# Editing a minibinder against a cyclic nucleotide-binding domain-containing protein

The target was a cyclic nucleotide-binding domain-containing protein from Chloroflexota.

Target sequence: MLNLSQTTAVIQSIPWFLDLSHESMTRLAAIAEMVSLEPGVTIFHEGDQHPHLYLIFEGKVRLESFVPGRGSLPFSIAEAFDVVGWSSLTPVVRQMTCTAIVESSSKMLKFSAQSLMACCESDCFLGFVIMRRLANIVASRLLTHRLQLLEIISCHK

Starting binder sequence: MRFLREFLEALRNGDYREARRVYARALIELVRSMDDDDDDDDDFSALRAEIRVMFRILVRYER

Here is the predicted structure of the unmutated complex.
Amino acid sequence: MLNLSQTTAVIQSIPWFLDLSHESMTRLAAIAEMVSLEPGVTIFHEGDQHPHLYLIFEGKVRLESFVPGRGSLPFSIAEAFDVVGWSSLTPVVRQMTCTAIVESSSKMLKFSAQSLMACCESDCFLGFVIMRRLANIVASRLLTHRLQLLEIISCHK
Amino acid sequence: MRFLREFLEALRNGDYREARRVYARALIELVRSMDDDDDDDDDFSALRAEIRVMFRILVRYER
């Protein structure tokens, strides 16, 4: 496991956190945990109220969704600098929106959603930076899925 | 060094996901070298320099 100094060094090297003060980065590092996950591990299932989110540094995570009549099907691969479990931070979408399965040996920063929200609430600028990143993740997912849907529709004539 | 070269090649090819993968590998190596007391200070300094250059480039794409 990483000590606080190592975790702080990782946090300092993430482009999203460029604007954070050293104190804010240290607070964030104090609630982060580097975890190693082996292939085949299910991190969470679609529908879970999973209380953690993960920032990937190494490995690939297969994302699957249930399709009526077809079962659980893969639709995306999360990899370096992708986040899985982001809905742990969104009260309106309280459930995991997909199943996440480790596809290759992975290293990730793990955050408790409760601890991260407490940090965001006590350090408003940190909260802004975190929520700005979350908004970018959600917007990117929305755009990607909308384009995929349009592609399917255009092929169904 | 090796990471920066791979990183810049990925960017030249327009492969931003590969560039991110290279950067992430460099960060893992940095952490490993911090954990190992017998690392050469010159190697550690070179790695940190590579990471700083890649970081500066990535900030332009992540903003």

All structures and changes in binding described here were computed, not measured.

## The helix 3 contact around target Pro15

The first candidate put valine in place of binder Phe55 and tyrosine in place of Glu62, both on helix 3. Phe55 had rested against target Ser13, Pro15 and Leu18, while Glu62 had touched Pro15 and formed a salt bridge with target Arg133. The pair was predicted to be severely damaging. No reliable bound arrangement emerged, so the loss of aromatic surface and the loss of charge both remained possible causes.

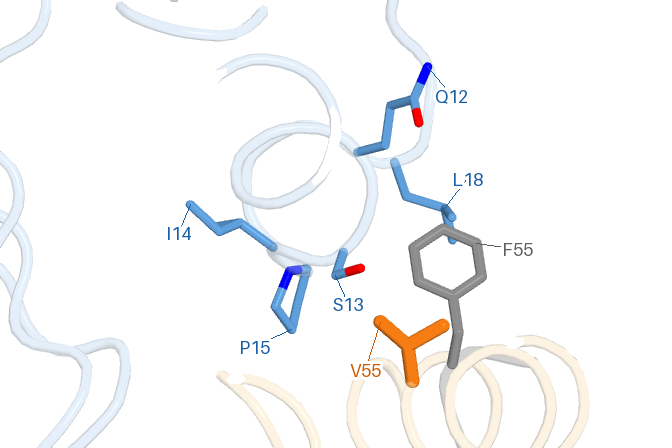
Valine in place of binder Phe55 near target Ser13, Pro15 and Leu18, with the old side chain gray, the new one orange and target residues blue. Dashes in these pictures mark polar contacts in a single prediction; the discussion ignores those that don't recur across predictions.

## Helix 2 and its neighbors, from target Gln6 to Phe81

Asparagine was tried in place of binder Met34, a helix 2 residue that lay against target Gln6 and Ala9. This edit was predicted to be highly damaging, and the binder could not be placed with confidence. A short, polar amide probably could not replace methionine's long, nonpolar contact.

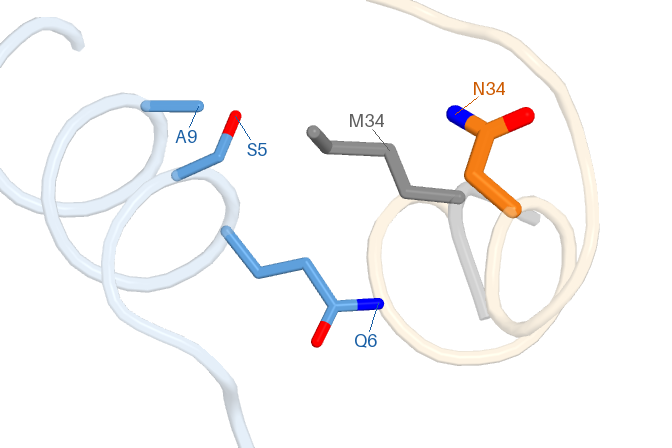
Asparagine in place of binder Met34, beside target Ser5, Gln6 and Ala9.

The next candidate had glycine in place of binder Ala24, whose methyl group on helix 2 met target Phe57 and Phe81. Predicted to be advantageous, it became the current lead. Glycine only grazed the two rings. Binder Arg25 gained contact with target Glu58, binder Arg21 no longer sat near the like charge of target Lys60, and binder Val31 lost its hold on target Gln6. Although glycine usually weakens a helix, removing the methyl may have let this one settle more comfortably on the target.

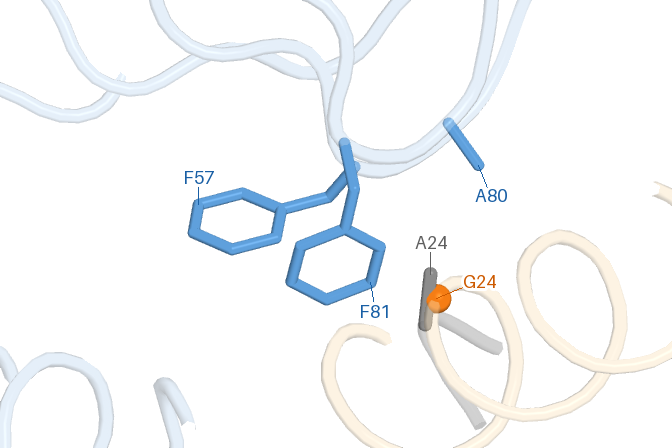
Glycine in place of binder Ala24, facing target Phe57, Ala80 and Phe81.

Isoleucine in place of binder Leu27 came together with glutamate in place of Asp35, both on helix 2. The leucine had touched target Ser13 and Phe57, and the aspartate had hydrogen-bonded to target Gln6. The combination was predicted to be advantageous, and both edits were kept. Ile27 retained the leucine's partners and added target Phe81, while Glu35 reached target Leu2 and the backbone of Met1. Binder Met34 lost contact with target Ala9. Either the branched side chain spanning both rings or the longer acid could have supplied the gain.

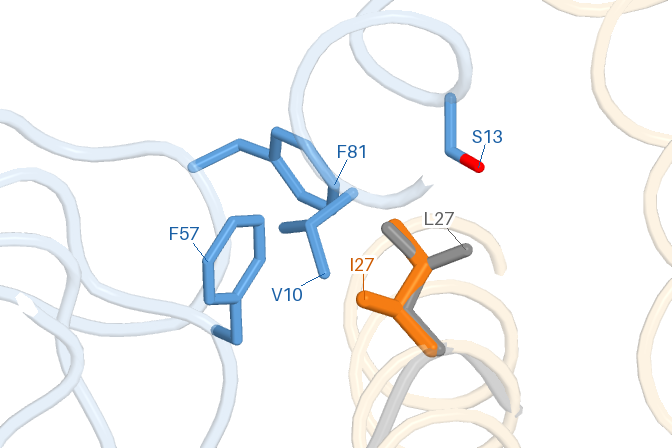
Isoleucine in place of binder Leu27, among target Val10, Ser13, Phe57 and Phe81.

Three binder edits followed: glutamate in place of Asp39, serine in place of Asp41 and methionine in place of Leu58. The two loop aspartates had no lasting partners on the target, and Leu58, on helix 3, touched target Pro15. This set was predicted to be advantageous and joined the current lead. Glu39 hydrogen-bonded to target Gln6, Met58 spanned target Pro15 and Phe81, and Ser41 stayed free. Binder Arg20 also gained a hydrogen bond to the backbone of target Ala80. Longer reach at positions 39 and 58 plausibly helped, though neither edit was tested alone.

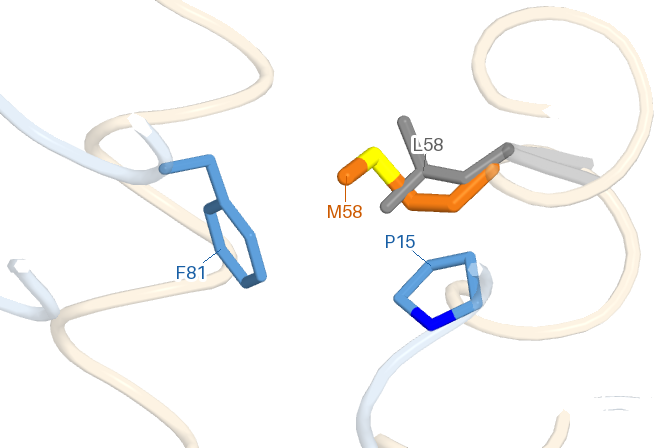
Methionine in place of binder Leu58, next to target Pro15 and Phe81.

## Target Phe57, Phe81 and their polar border

One candidate combined leucine in place of binder Arg17, arginine in place of Tyr23 and threonine in place of Phe55. On helix 2, Arg17 had formed salt bridges with target Glu79 and Asp82, and Tyr23 had hydrogen-bonded to the target's Ser13 backbone while touching Pro15 and Phe81. Phe55 had covered target Ser13, Ile14, Pro15 and Leu18. The prediction was that these edits were severely damaging. No dependable complex was found, perhaps because a charged anchor and two rings disappeared at once.

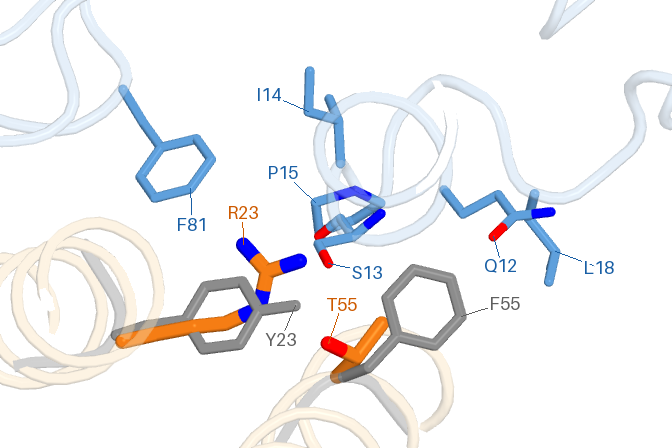
Threonine in place of binder Phe55 and arginine in place of Tyr23, overlaid on the earlier design's pose near target Ser13, Pro15, Leu18 and Phe81.

Another carried leucine in place of binder Arg20, lysine in place of Ile28 and methionine in place of Glu62. On helix 2, Arg20 had bonded to the target backbone at Ala80 and Phe81 and paired with Asp82, while Ile28 had touched target Phe57 and Lys107. Glu62 had engaged target Pro15, Trp16 and Arg133. Together the edits were predicted to be strongly damaging. Leu20 kept only a contact with target Phe81, and Met62 only one with Pro15. Lys28 left target Phe57 and formed a salt bridge with Glu58, which apparently did not repay the polar bonds and packing given up.

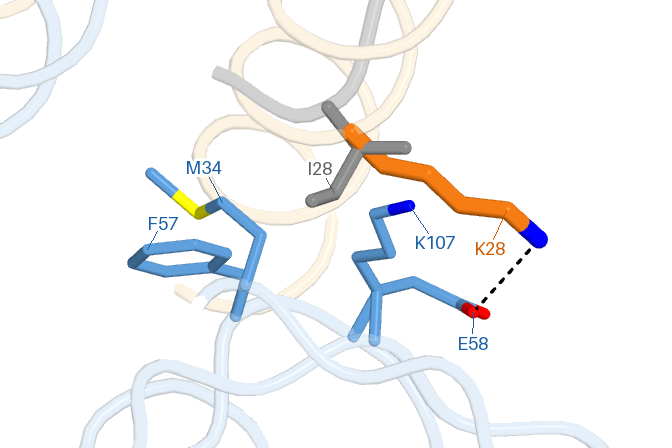
Lysine in place of binder Ile28, near target Phe57, Glu58 and Lys107.

Histidine alone was then put in place of binder Tyr23, the ring that touched target Pro15 and Phe81 and bonded to the Ser13 backbone. The edit was predicted to be damaging. Histidine kept those interactions, but binder Arg20 lost its links to target Ala80 and Asp82, and binder Glu35 left target Leu2. The shorter side chain may have held its partners only by shifting the helix.

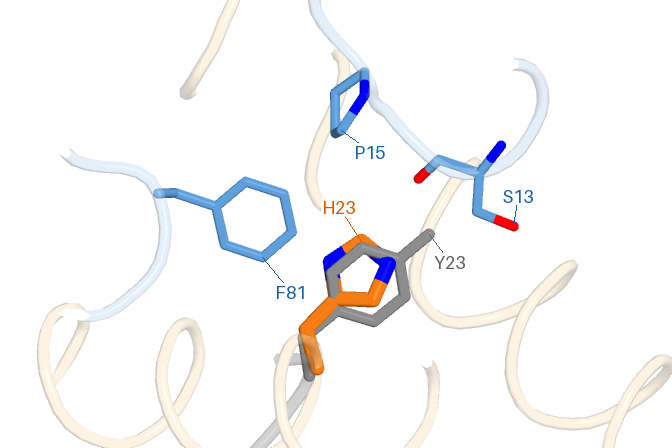
Histidine in place of binder Tyr23, with target Ser13, Pro15 and Phe81.

Tryptophan in place of binder Gly24 was paired with glutamine in place of Glu39. The glycine had just brushed target Phe57 and Phe81, and the glutamate had hydrogen-bonded to target Gln6. This pairing was predicted to be very damaging. Trp24 contacted target Phe57, Ala80 and Phe81 and bonded to the Phe57 backbone, while Gln39 touched Gln6 without a hydrogen bond. Binder Arg17 and Arg20, however, lost salt bridges to target Glu79 and Asp82, respectively. The bulky indole probably made its own contacts at the cost of displacing its neighbors.

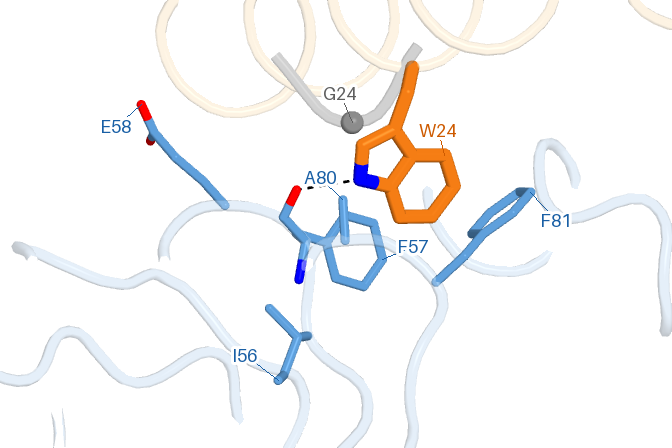
Tryptophan in place of binder Gly24, beside target Phe57, Ala80 and Phe81.

Next came threonine in place of binder Ile27 and leucine in place of Glu35. Ile27 had sat against target Ser13, Phe57 and Phe81, and Glu35 against target Leu2. A severely damaging effect was predicted. Thr27 kept both rings but lost Ser13, and Leu35 still met Leu2. A small, polar side chain may have suited the aromatic patch poorly, although the lost charge at position 35 could also have mattered.

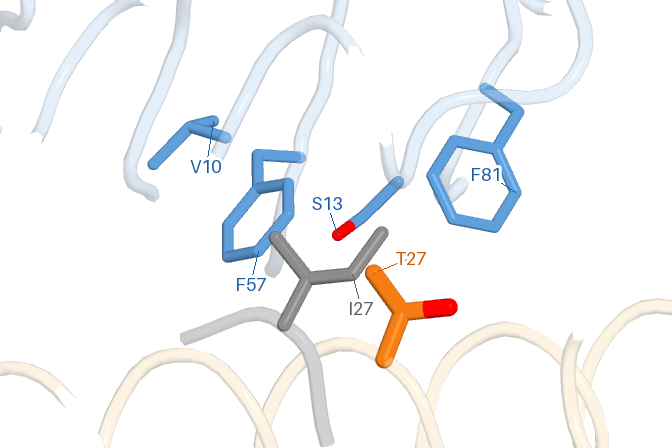
Threonine in place of binder Ile27, among target Val10, Ser13, Phe57 and Phe81.

## The joint face of helices 2 and 3

A further candidate had leucine in place of binder Ile28, valine in place of Arg48 and isoleucine in place of Glu62. Ile28 had contacted target Phe57 and Lys107, Arg48 on helix 3 had skimmed target Ala9, and Glu62 had held target Pro15, Trp16 and Arg133. These edits were predicted to be damaging. Leu28 kept the old partners and added target Glu58, whereas Val48 and Ile62 made no sustained contact. Losing the glutamate's polar bonds was the likeliest cause, though it was not isolated.

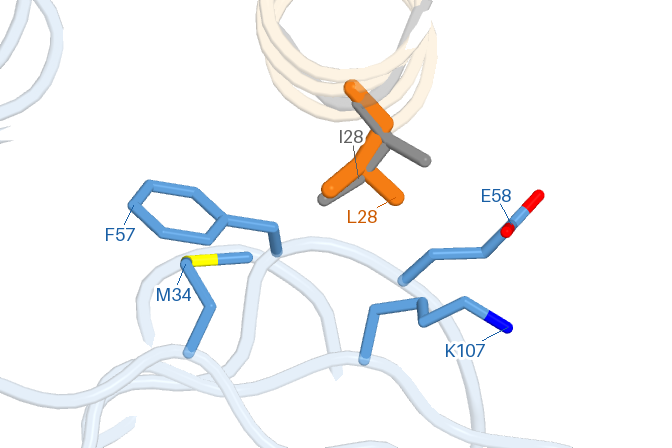
Leucine in place of binder Ile28, near target Phe57, Glu58 and Lys107.

Lysine was put in place of binder Arg20, with histidine in place of both Tyr23 and Phe55. The arginine had bound target Ala80, Phe81 and Asp82, and the two rings had shared the surface around target Ser13 and Pro15. The result was predicted to be damaging. Lys20 scarcely reached the target, and His23 kept the tyrosine's contacts. His55 lost target Ile14 but bonded to the backbone of Gln12. Lysine probably could not reproduce arginine's spread of hydrogen bonds, and His23 had already been unfavorable alone.

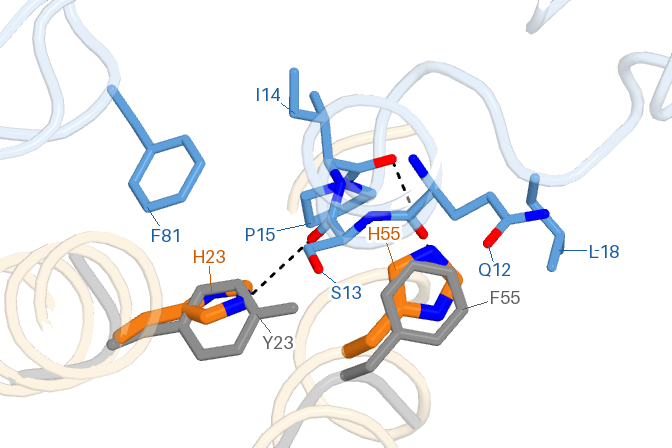
Histidine in place of binder Phe55 and Tyr23, with target Gln12, Ser13, Pro15, Leu18 and Phe81.

Leucine in place of binder Arg48 accompanied serine in place of the terminal Arg63. In the current lead, these arginines made only glancing contact with target Ala9 and Asn136, respectively. The edits were predicted to be tolerated, leaving binding essentially unchanged, and were not carried forward. Neither new residue engaged the target steadily, which suggested that these positions contributed little.

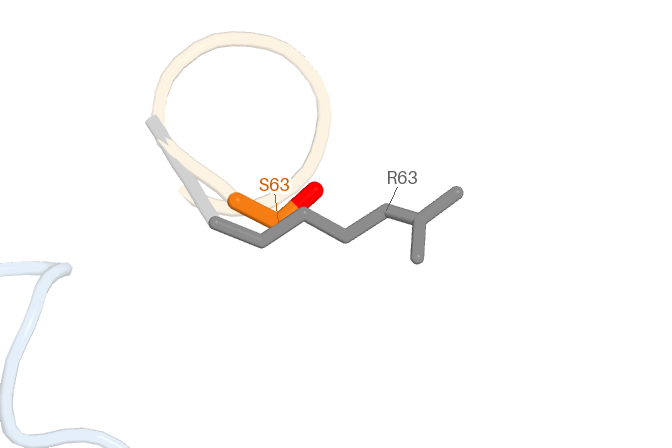
Serine in place of binder Arg63, with no target residue close enough to be drawn.

Phenylalanine was tested in place of binder Ile27, which lay against target Ser13, Phe57 and Phe81. On its own, this edit was predicted to be highly damaging. The ring kept Ser13 and Phe57 and reached target Val10 and Ile14, but lost Phe81. Taken with the threonine candidate, this suggested a site suited to a medium-sized aliphatic side chain, where extra contacts could not make up for the shape.

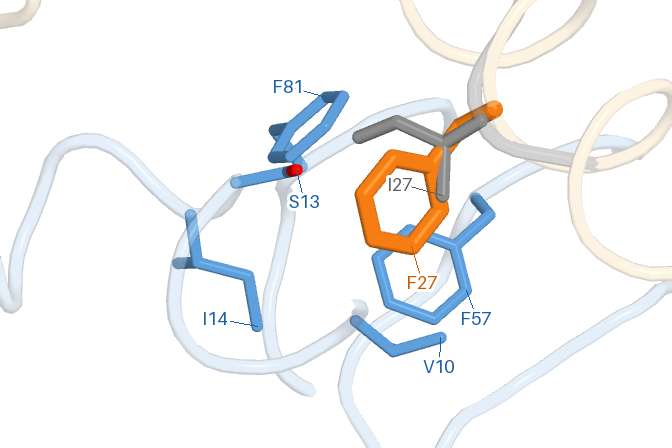
Phenylalanine in place of binder Ile27, among target Val10, Ser13, Ile14, Phe57 and Phe81.

Histidine in place of binder Tyr23 was also combined with tyrosine in place of Phe55. Tyr23 had met target Ser13, Pro15 and Phe81, and Phe55 had met target Ser13, Ile14, Pro15 and Leu18. The two edits were predicted to be damaging. Both new rings kept the same partners, so the contacts did not explain the result. Because His23 alone had a similar effect, Tyr55 could not be blamed.

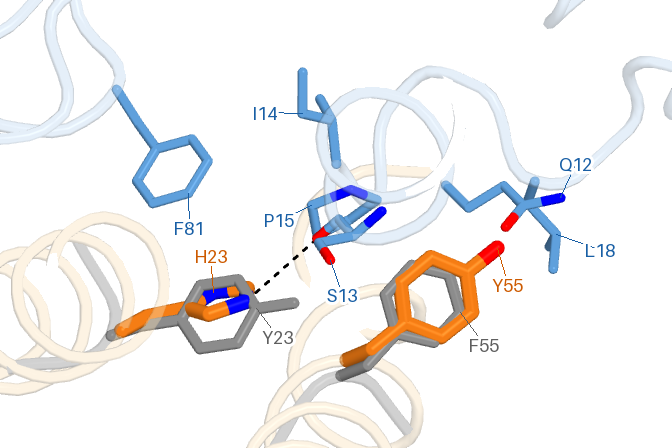
Tyrosine in place of binder Phe55 and histidine in place of Tyr23, near target Ser13, Pro15, Leu18 and Phe81.

Methionine went in place of binder Gly24, which lay at the very edge of contact with target Phe57 and Phe81. Predicted to be severely damaging, the edit left no convincing bound structure. As with alanine and tryptophan, the simplest reading was that the helix needed to approach closely here, leaving little room for even a flexible side chain.

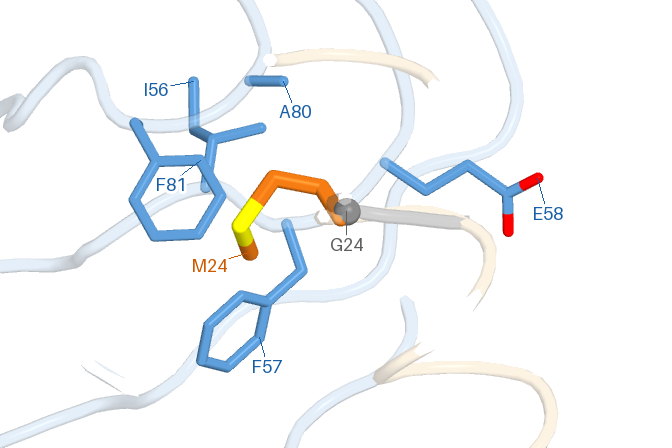
Methionine in place of binder Gly24, overlaid on the earlier design's pose beside target Phe57, Ala80 and Phe81.

Another candidate introduced valine in place of binder Arg20, tryptophan in place of Arg21 and methionine in place of Phe55. Arg20 had held target Ala80, Phe81 and Asp82, its helix 2 neighbor Arg21 had paired with target Glu79, and Phe55 had covered the patch around target Pro15. The set was predicted to be strongly damaging, and the binder's position became uncertain. Removing two positive charges opposite acidic residues may have contributed, as may losing the ring.

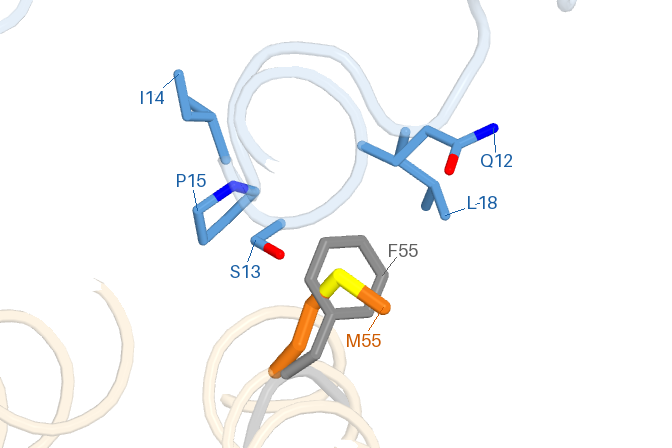
Methionine in place of binder Phe55, overlaid on the earlier design's pose near target Ser13, Ile14, Pro15 and Leu18.

Proline in place of binder Ile28 was tried with phenylalanine in place of Leu30, both within helix 2. Ile28 had rested on target Phe57 and Lys107, while Leu30 had hardly reached target Ser13. This combination was predicted to be very damaging. No trustworthy complex resulted. Proline lacks the backbone hydrogen that a helix needs and may have distorted this one, although crowding by Phe30 could not be excluded.

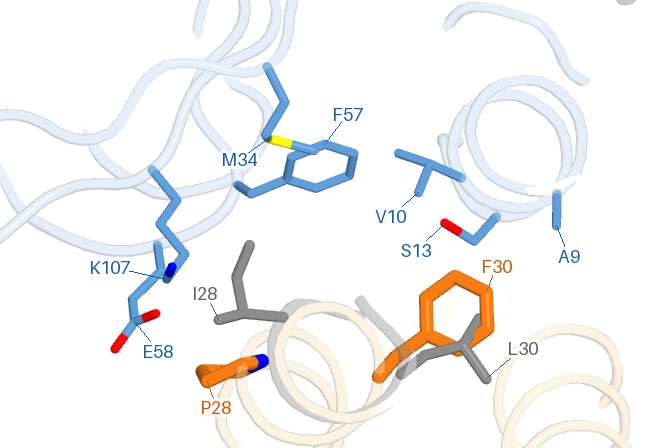
Proline in place of binder Ile28 and phenylalanine in place of Leu30, near target Ala9, Ser13, Phe57 and Lys107.

## The whole interface

The best design overall carried Gly24, Ile27, Glu35, Glu39, Ser41 and Met58. Together, these edits were predicted to be strongly advantageous relative to the starting binder, and the interface was modelled with confidence.

Final binder sequence: MRFLREFLEALRNGDYREARRVYGRAIIELVRSMEDDDEDSDDFSALRAEIRVMFRIMVRYER

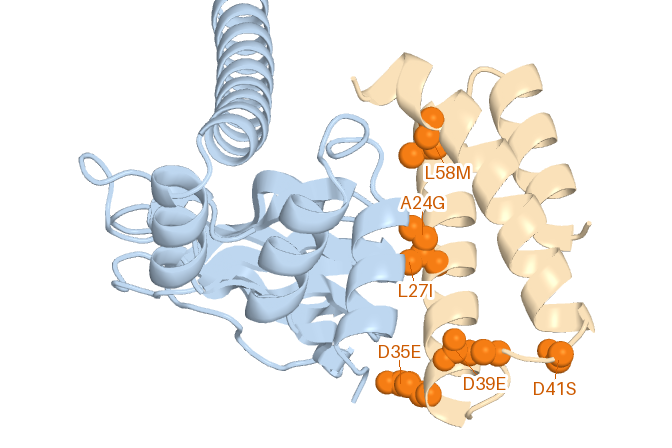
The final complex, with the target pale blue, the binder pale orange and the side chains that differ from the start shown as orange spheres.

The predictions favored a binder whose helix 2 fitted closely over target Phe57 and Phe81, with glycine at position 24 and medium-sized aliphatic side chains, here isoleucines, at 27 and 28. Around target Ser13 and Pro15, they favored binder Tyr23, an aromatic ring at 55 and a long nonpolar side chain at 58. Near target Leu2 and Gln6, they favored keeping binder Met34, accompanied by glutamates at 35 and 39.

At the polar border, the favored design set binder arginines 17, 20 and 21 against target Glu79 and Asp82, and binder Glu62 against target Trp16 and Arg133. Only binder positions 23, 24, 27 and 34 were edited singly, so the other preferences were less certain. The predictions argued against bulk at 24, phenylalanine at 27, histidine at 23 and asparagine at 34, and more tentatively against a polar residue at 27, proline within helix 2, or trading the charged anchors for nonpolar side chains.